# Nanobody replacements against an Actinomycetes carrier domain

The target is a carrier domain-containing protein from Actinomycetes, possibly just one domain of it. Its site is mostly helical, with both hydrophobic and charged side chains.

Target sequence: MPDTQPTPLDLEDLRRTIAEVFCVDPGEVTDETRFVEDLGGDSLLALEVIVALEKKYTVRFAESDVRALTTLPRTYDVLADKLGAHG

Starting nanobody: QVQLQESGGGLVQAGGSLRLSCAASGNTFGIDAYGWYRQAPGKEREFVAGISRVSTRYADSVKGRFTISRDNAKNTVYLQMNSLKPEDTAVYYCAALDSRTRSLYWGQGTQVTVSS

Structure prediction before any mutation:
């Protein structure tokens, strides 16, 4: 069974989660920061972000979703859509 | 597209060793990262180890005991698990990322059971 605790979508919590994966300060994850290109990550860190977000928010990303997981705002929007937070 | 098949799981006594394999088949040209994840009954899936062309990473709970490696000619990634503990009991899943297309693939999983 997946974790039954809901994780509310919160921008600063998302920022902290991404920063933890890349081992950087949350302040380095700005709205314009590209996760792989700007934080010195590689495809392994990209994989780790995808899987960490699936776990934290109890979602599964389709391939089209994964293509959008590139910056904090775009990632927030994908999660909001998956979780129904826009509606 | 890409299929991942895990193998090498089984029952082993605490302190023992197993080597897991993850064979990738299909259009594997763009795959440049693999990860091993595990899920014990009633628990969330957790990261174990990952490998890319330039780096490897390990969960703190397995550092020094597990080693990830890859054989590019065989499109296969391995997880050598030494000094196994009952806490390592889980289904182990292989994941692969094709960064060119940004496609994520998962295997079906292989059971590892560590008995005391």

Numbering is sequential along each chain, not by an antibody scheme, and residues are the binder's unless labelled as the target's. All structures and outcomes are predictions, with no binding measurements behind them.

Initially, CDR1 meets target S43 and L44, CDR2 faces acidic target D42 and E48, and CDR3 touches target A46, L47, I50, V66 and R67. The framework rests on target E48, V51 and K55. Each variant is made from and compared with the working design, the best so far.

## L to N at position 97, T to Y at 101, R to F at 102

If these replacements are made, the binder is predicted to bind worse. L97 originally lies against target A46, L47 and I50, and R102 against target V66 and R67. Polar asparagine may suit the hydrophobic patch poorly, but there is no reliable pose, and no replacement can be singled out.

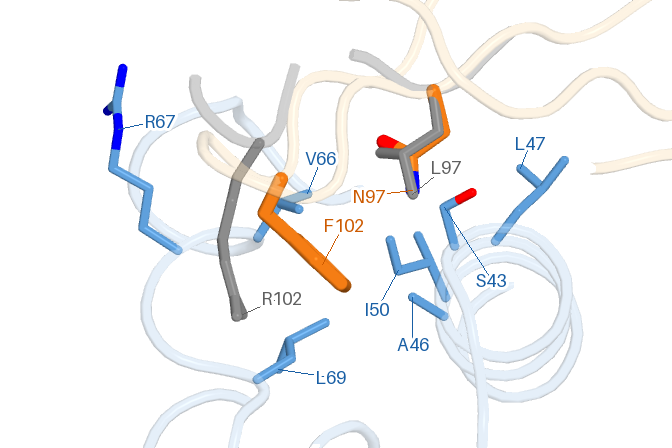
L to N at 97 and R to F at 102 near target L47, I50 and V66, with old side chains gray, new ones orange and target residues blue. Dashes in these pictures mark polar contacts in a single prediction; the text goes by what most predictions agree on, which may be fewer bonds.

## T to L at position 101

If the binder takes on L101, its predicted engagement is about the same. Threonine grazes target R67, and leucine only brushes target E63 and R67, suggesting little added burial. The working design keeps threonine.

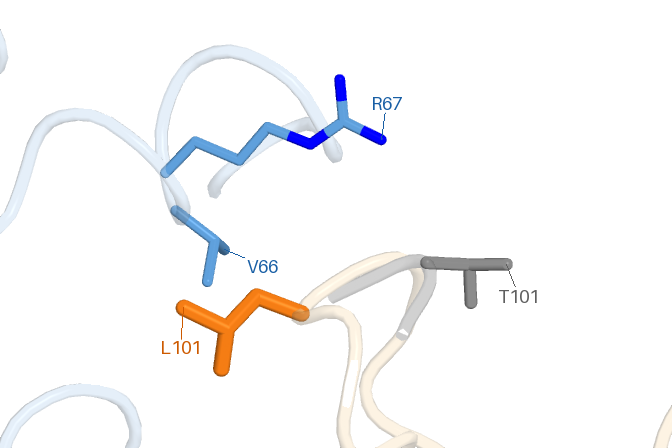
T to L at 101 near target V66 and R67.

## G to I at position 50

In computed binding, I50 makes the variant inferior to the working design. G50 in CDR2 just reaches target L44. A branched side chain may not fit here, though no dependable pose shows this.

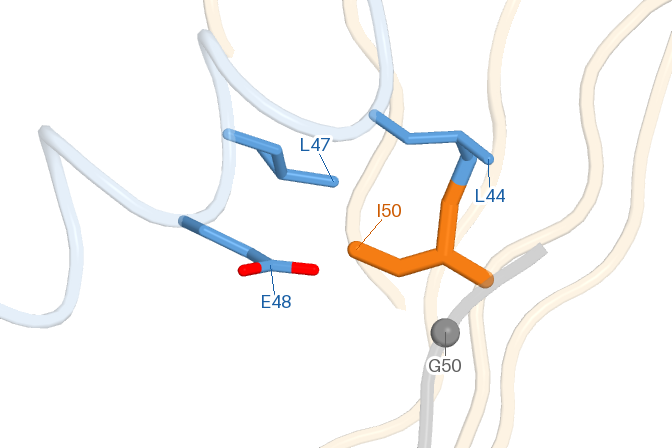
G to I at 50 near target L44, L47 and E48.

## A to E at position 33, S to N at 52, S to K at 99

This variant is predicted to bind less strongly. A33 nestles against target S43 and L44, S52 hydrogen-bonds to target D42, and S99 skims target S43. The new arrangement is uncertain; glutamate's bulk and charge are one possible problem.

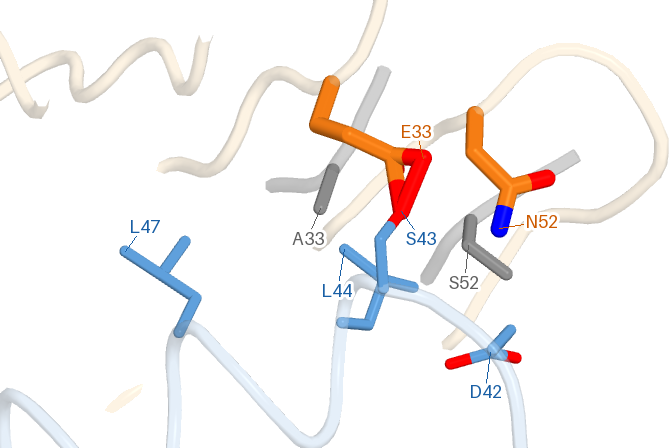
A to E at 33 and S to N at 52 near target D42, S43 and L44.

## A to W at position 95

Tryptophan here is predicted to compromise affinity. A95 lightly touches target L47, and a large ring may crowd that spot, but the variant cannot be placed reliably.

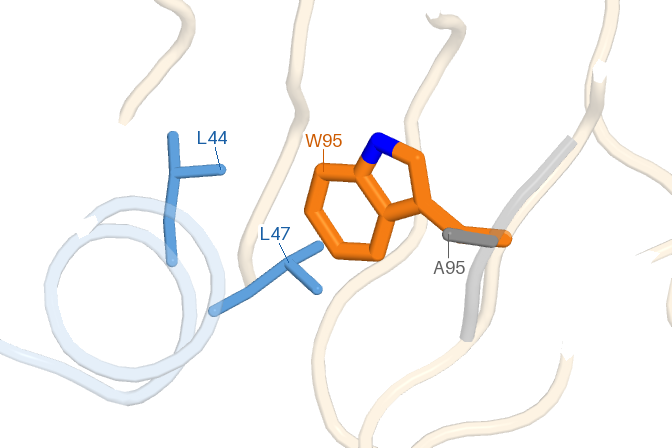
A to W at 95 near target L44 and L47.

## G to D at position 50

Owing to D50, the modelled complex weakens. Its geometry is unresolved, but both charged and hydrophobic replacements fare worse beside target L44, suggesting limited room. The starting nanobody remains the working design.

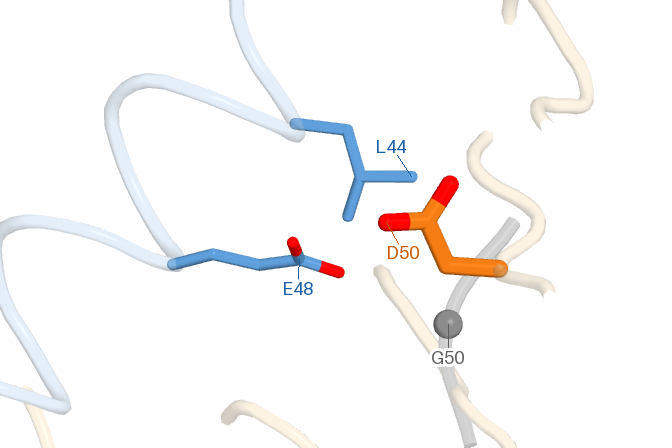
G to D at 50 near target L44 and E48.

## I to H at position 51, S to R at 55, T to L at 101

With these replacements, the binder is expected to bind better. Where S55 hydrogen-bonds to target D42, R55 forms a salt bridge with it, hydrogen-bonds to the target G40 backbone and lies along target L44 and L45. Y37 also gains contact with target L47, and S52 with target L44.

Arginine's long stem and positive tip suit an acid beside leucines. It is the likeliest contributor, since positions 51 and 101 make only faint contact, but it is not tested alone. All three carry forward.

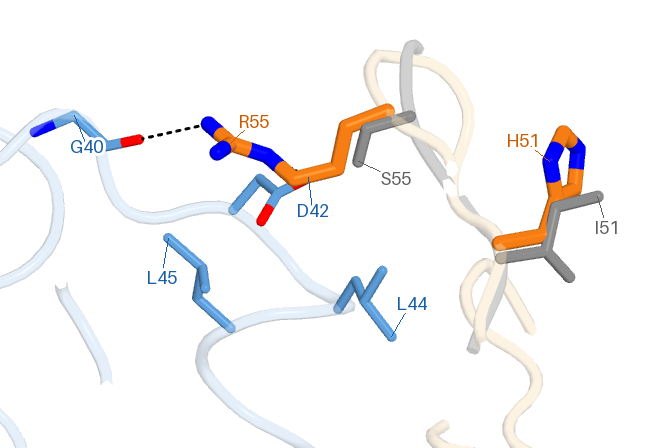
S to R at 55 and I to H at 51 near target G40, D42, L44 and L45.

## Y to Q at position 34, A to I at 96, R to W at 100

If the binder adopts this set, engagement is expected to be impaired. Positions 34 and 96 graze target L47 before and after, while position 100 loses a faint touch on target R67. These contacts do not explain the decline.

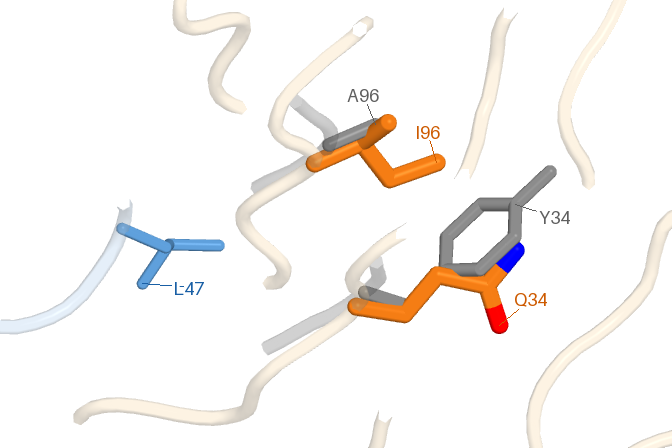
Y to Q at 34 and A to I at 96 near target L47.

## A to V at position 33, R to S at 55, L to I at 97

This combination makes predicted binding far inferior to the working design's. No trustworthy pose emerges. Serine cannot reproduce the salt bridge to target D42, and the beta-branched V33 and I97 may fit poorly around target S43.

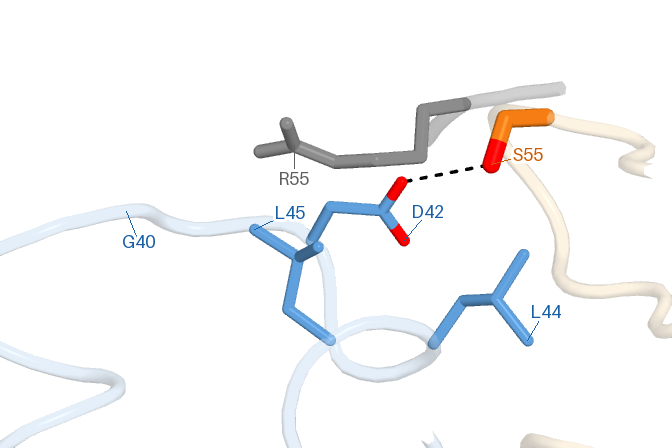
R to S at 55 near target G40, D42, L44 and L45.

## L to F at position 97

The F97 variant is predicted to bind more strongly. In the working design, leucine contacts target S43, A46 and L47. Phenylalanine keeps these and reaches target I50 and V66, its broad ring apparently covering the hydrophobic surface more fully. F97 carries forward.

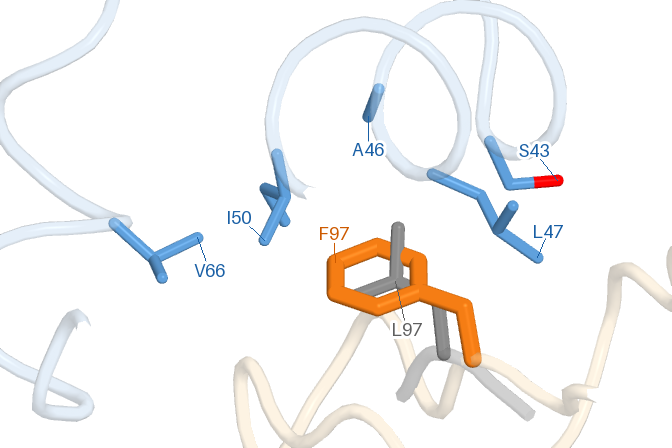
L to F at 97 near target S43, A46, L47, I50 and V66.

## R to G at position 102

Glycine here boosts predicted affinity. R102 rests on target V66 but puts positive charge near target R67. Glycine gives up most of that contact, while the L101 backbone gains a hydrogen bond to target R67, S103 gains one to target E63, and S99 meets target S43. Less repulsion and more flexibility may let CDR3 settle. G102 carries forward.

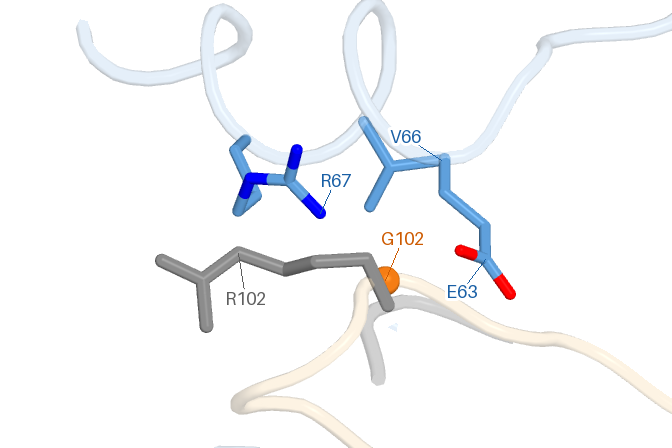
R to G at 102 near target E63, V66 and R67.

## G to S at position 35, H to S at 51, R to Q at 100

With these replacements, the modelled complex stays about as strong. S35 packs more closely against target L47, while S99 loses target S43, possibly an even trade. Positions 51 and 100 remain marginal. The working design is unchanged.

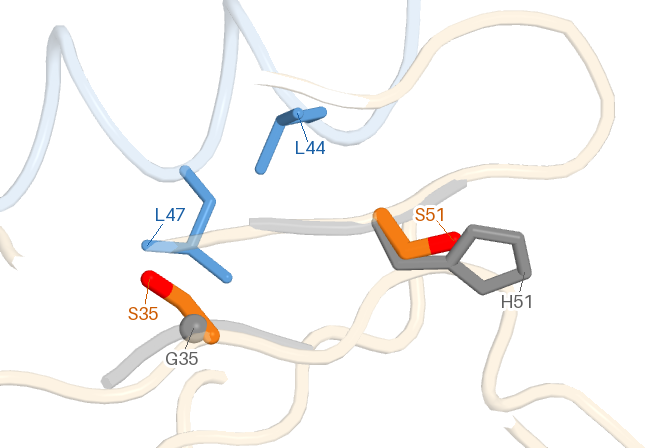
G to S at 35 and H to S at 51 near target L44 and L47.

## A to L at position 33, F to L at 97, G to N at 102

If these replacements are made, the binder is predicted to bind far worse. The pose is uncertain, but the variant removes the ring that reaches target I50 and V66, loses the flexible glycine and adds bulk beside target S43 and L44. Any could contribute.

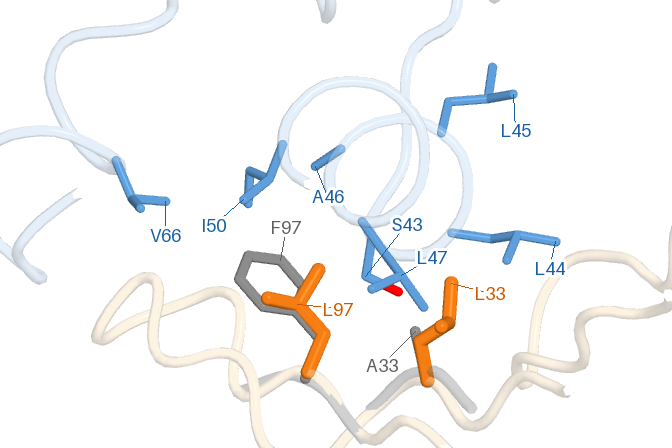
F to L at 97 and A to L at 33 near target S43, L44, I50 and V66.

## S to N at position 103

If the binder takes on N103, its modelled engagement is impaired. Serine's hydrogen bond to target E63 disappears, as does the contact between S99 and target S43. Asparagine can also donate hydrogen bonds, so its greater length may be the obstacle.

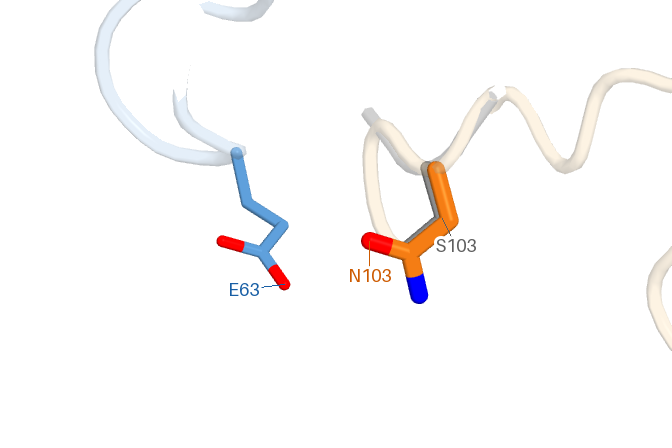
S to N at 103 near target E63.

## S to A at position 52, R to G at 57, L to F at 101

In computed binding, this variant is far inferior to the working design. A52 loses the hydrogen bond to target D42, and G57 the salt bridge to target E48. A33, V54 and R55 also shed contacts, while F101 keeps the backbone bond to target R67. The damage therefore seems centred on CDR2.

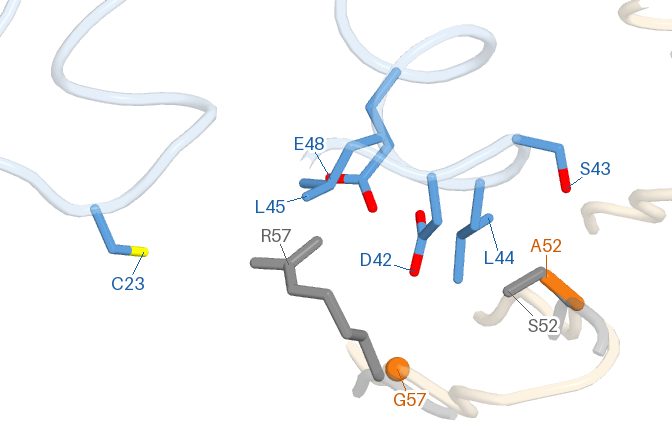
S to A at 52 and R to G at 57 near target D42, L44 and E48.

## L to A at position 101

The A101 variant is expected to bind about as strongly. The hydrogen bond to target R67 comes from the backbone and survives shortening the side chain. The working design keeps leucine.

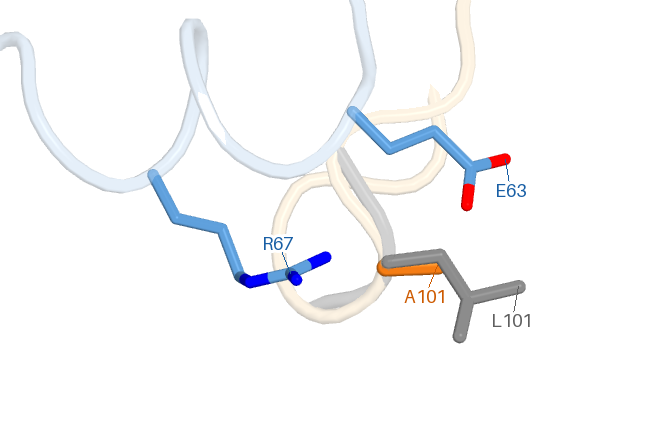
L to A at 101 near target E63 and R67.

## S to D at position 52, R to H at 55, G to N at 102

These replacements compromise predicted affinity. D52 brings negative charge near target D42, H55 offers that residue a hydrogen bond in place of a salt bridge, and R57 switches from target E48 to D42. New hydrogen bonds to the target backbone, from D52 to target S43 and L44 and from N102 to target V66 and L69, apparently cannot offset the poorer charge matching.

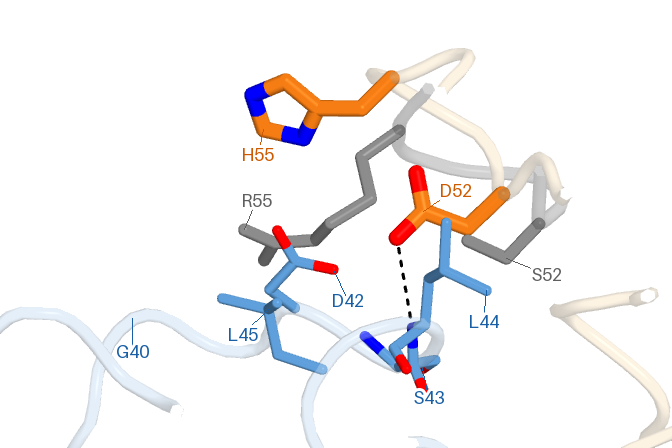
S to D at 52 and R to H at 55 near target G40, D42, S43 and L44.

## What this target wants

The best design, predicted to bind far better than the start, carries H51, R55, F97, L101 and G102.

Final sequence: QVQLQESGGGLVQAGGSLRLSCAASGNTFGIDAYGWYRQAPGKEREFVAGHSRVRTRYADSVKGRFTISRDNAKNTVYLQMNSLKPEDTAVYYCAAFDSRLGSLYWGQGTQVTVSS

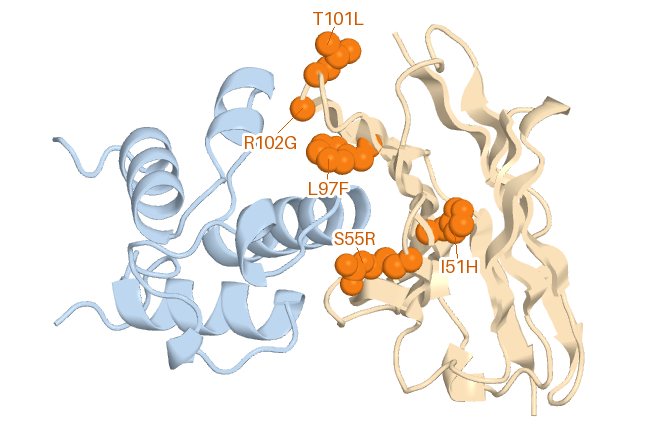
The whole final complex, target pale blue and binder pale orange, with side chains differing from the start as orange spheres.

The predictions favor a CDR2 that complements the target's acids, with S52 and R55 at target D42 and R57 at target E48. In CDR3, they favor phenylalanine at 97 on the hydrophobic patch, glycine at 102 and serine at 103 for target E63. Position 101 bonds through its backbone and accepts leucine or alanine. D32 and A33 hold target S43, while framework Y37 and W106 cover target V51 and E44 pairs with target K55.

The predictions disfavor larger residues at 50 and 95, and possibly at 33, which changes only in combinations. They also argue against stripping CDR2's polar contacts or placing like charges beside target D42 or R67.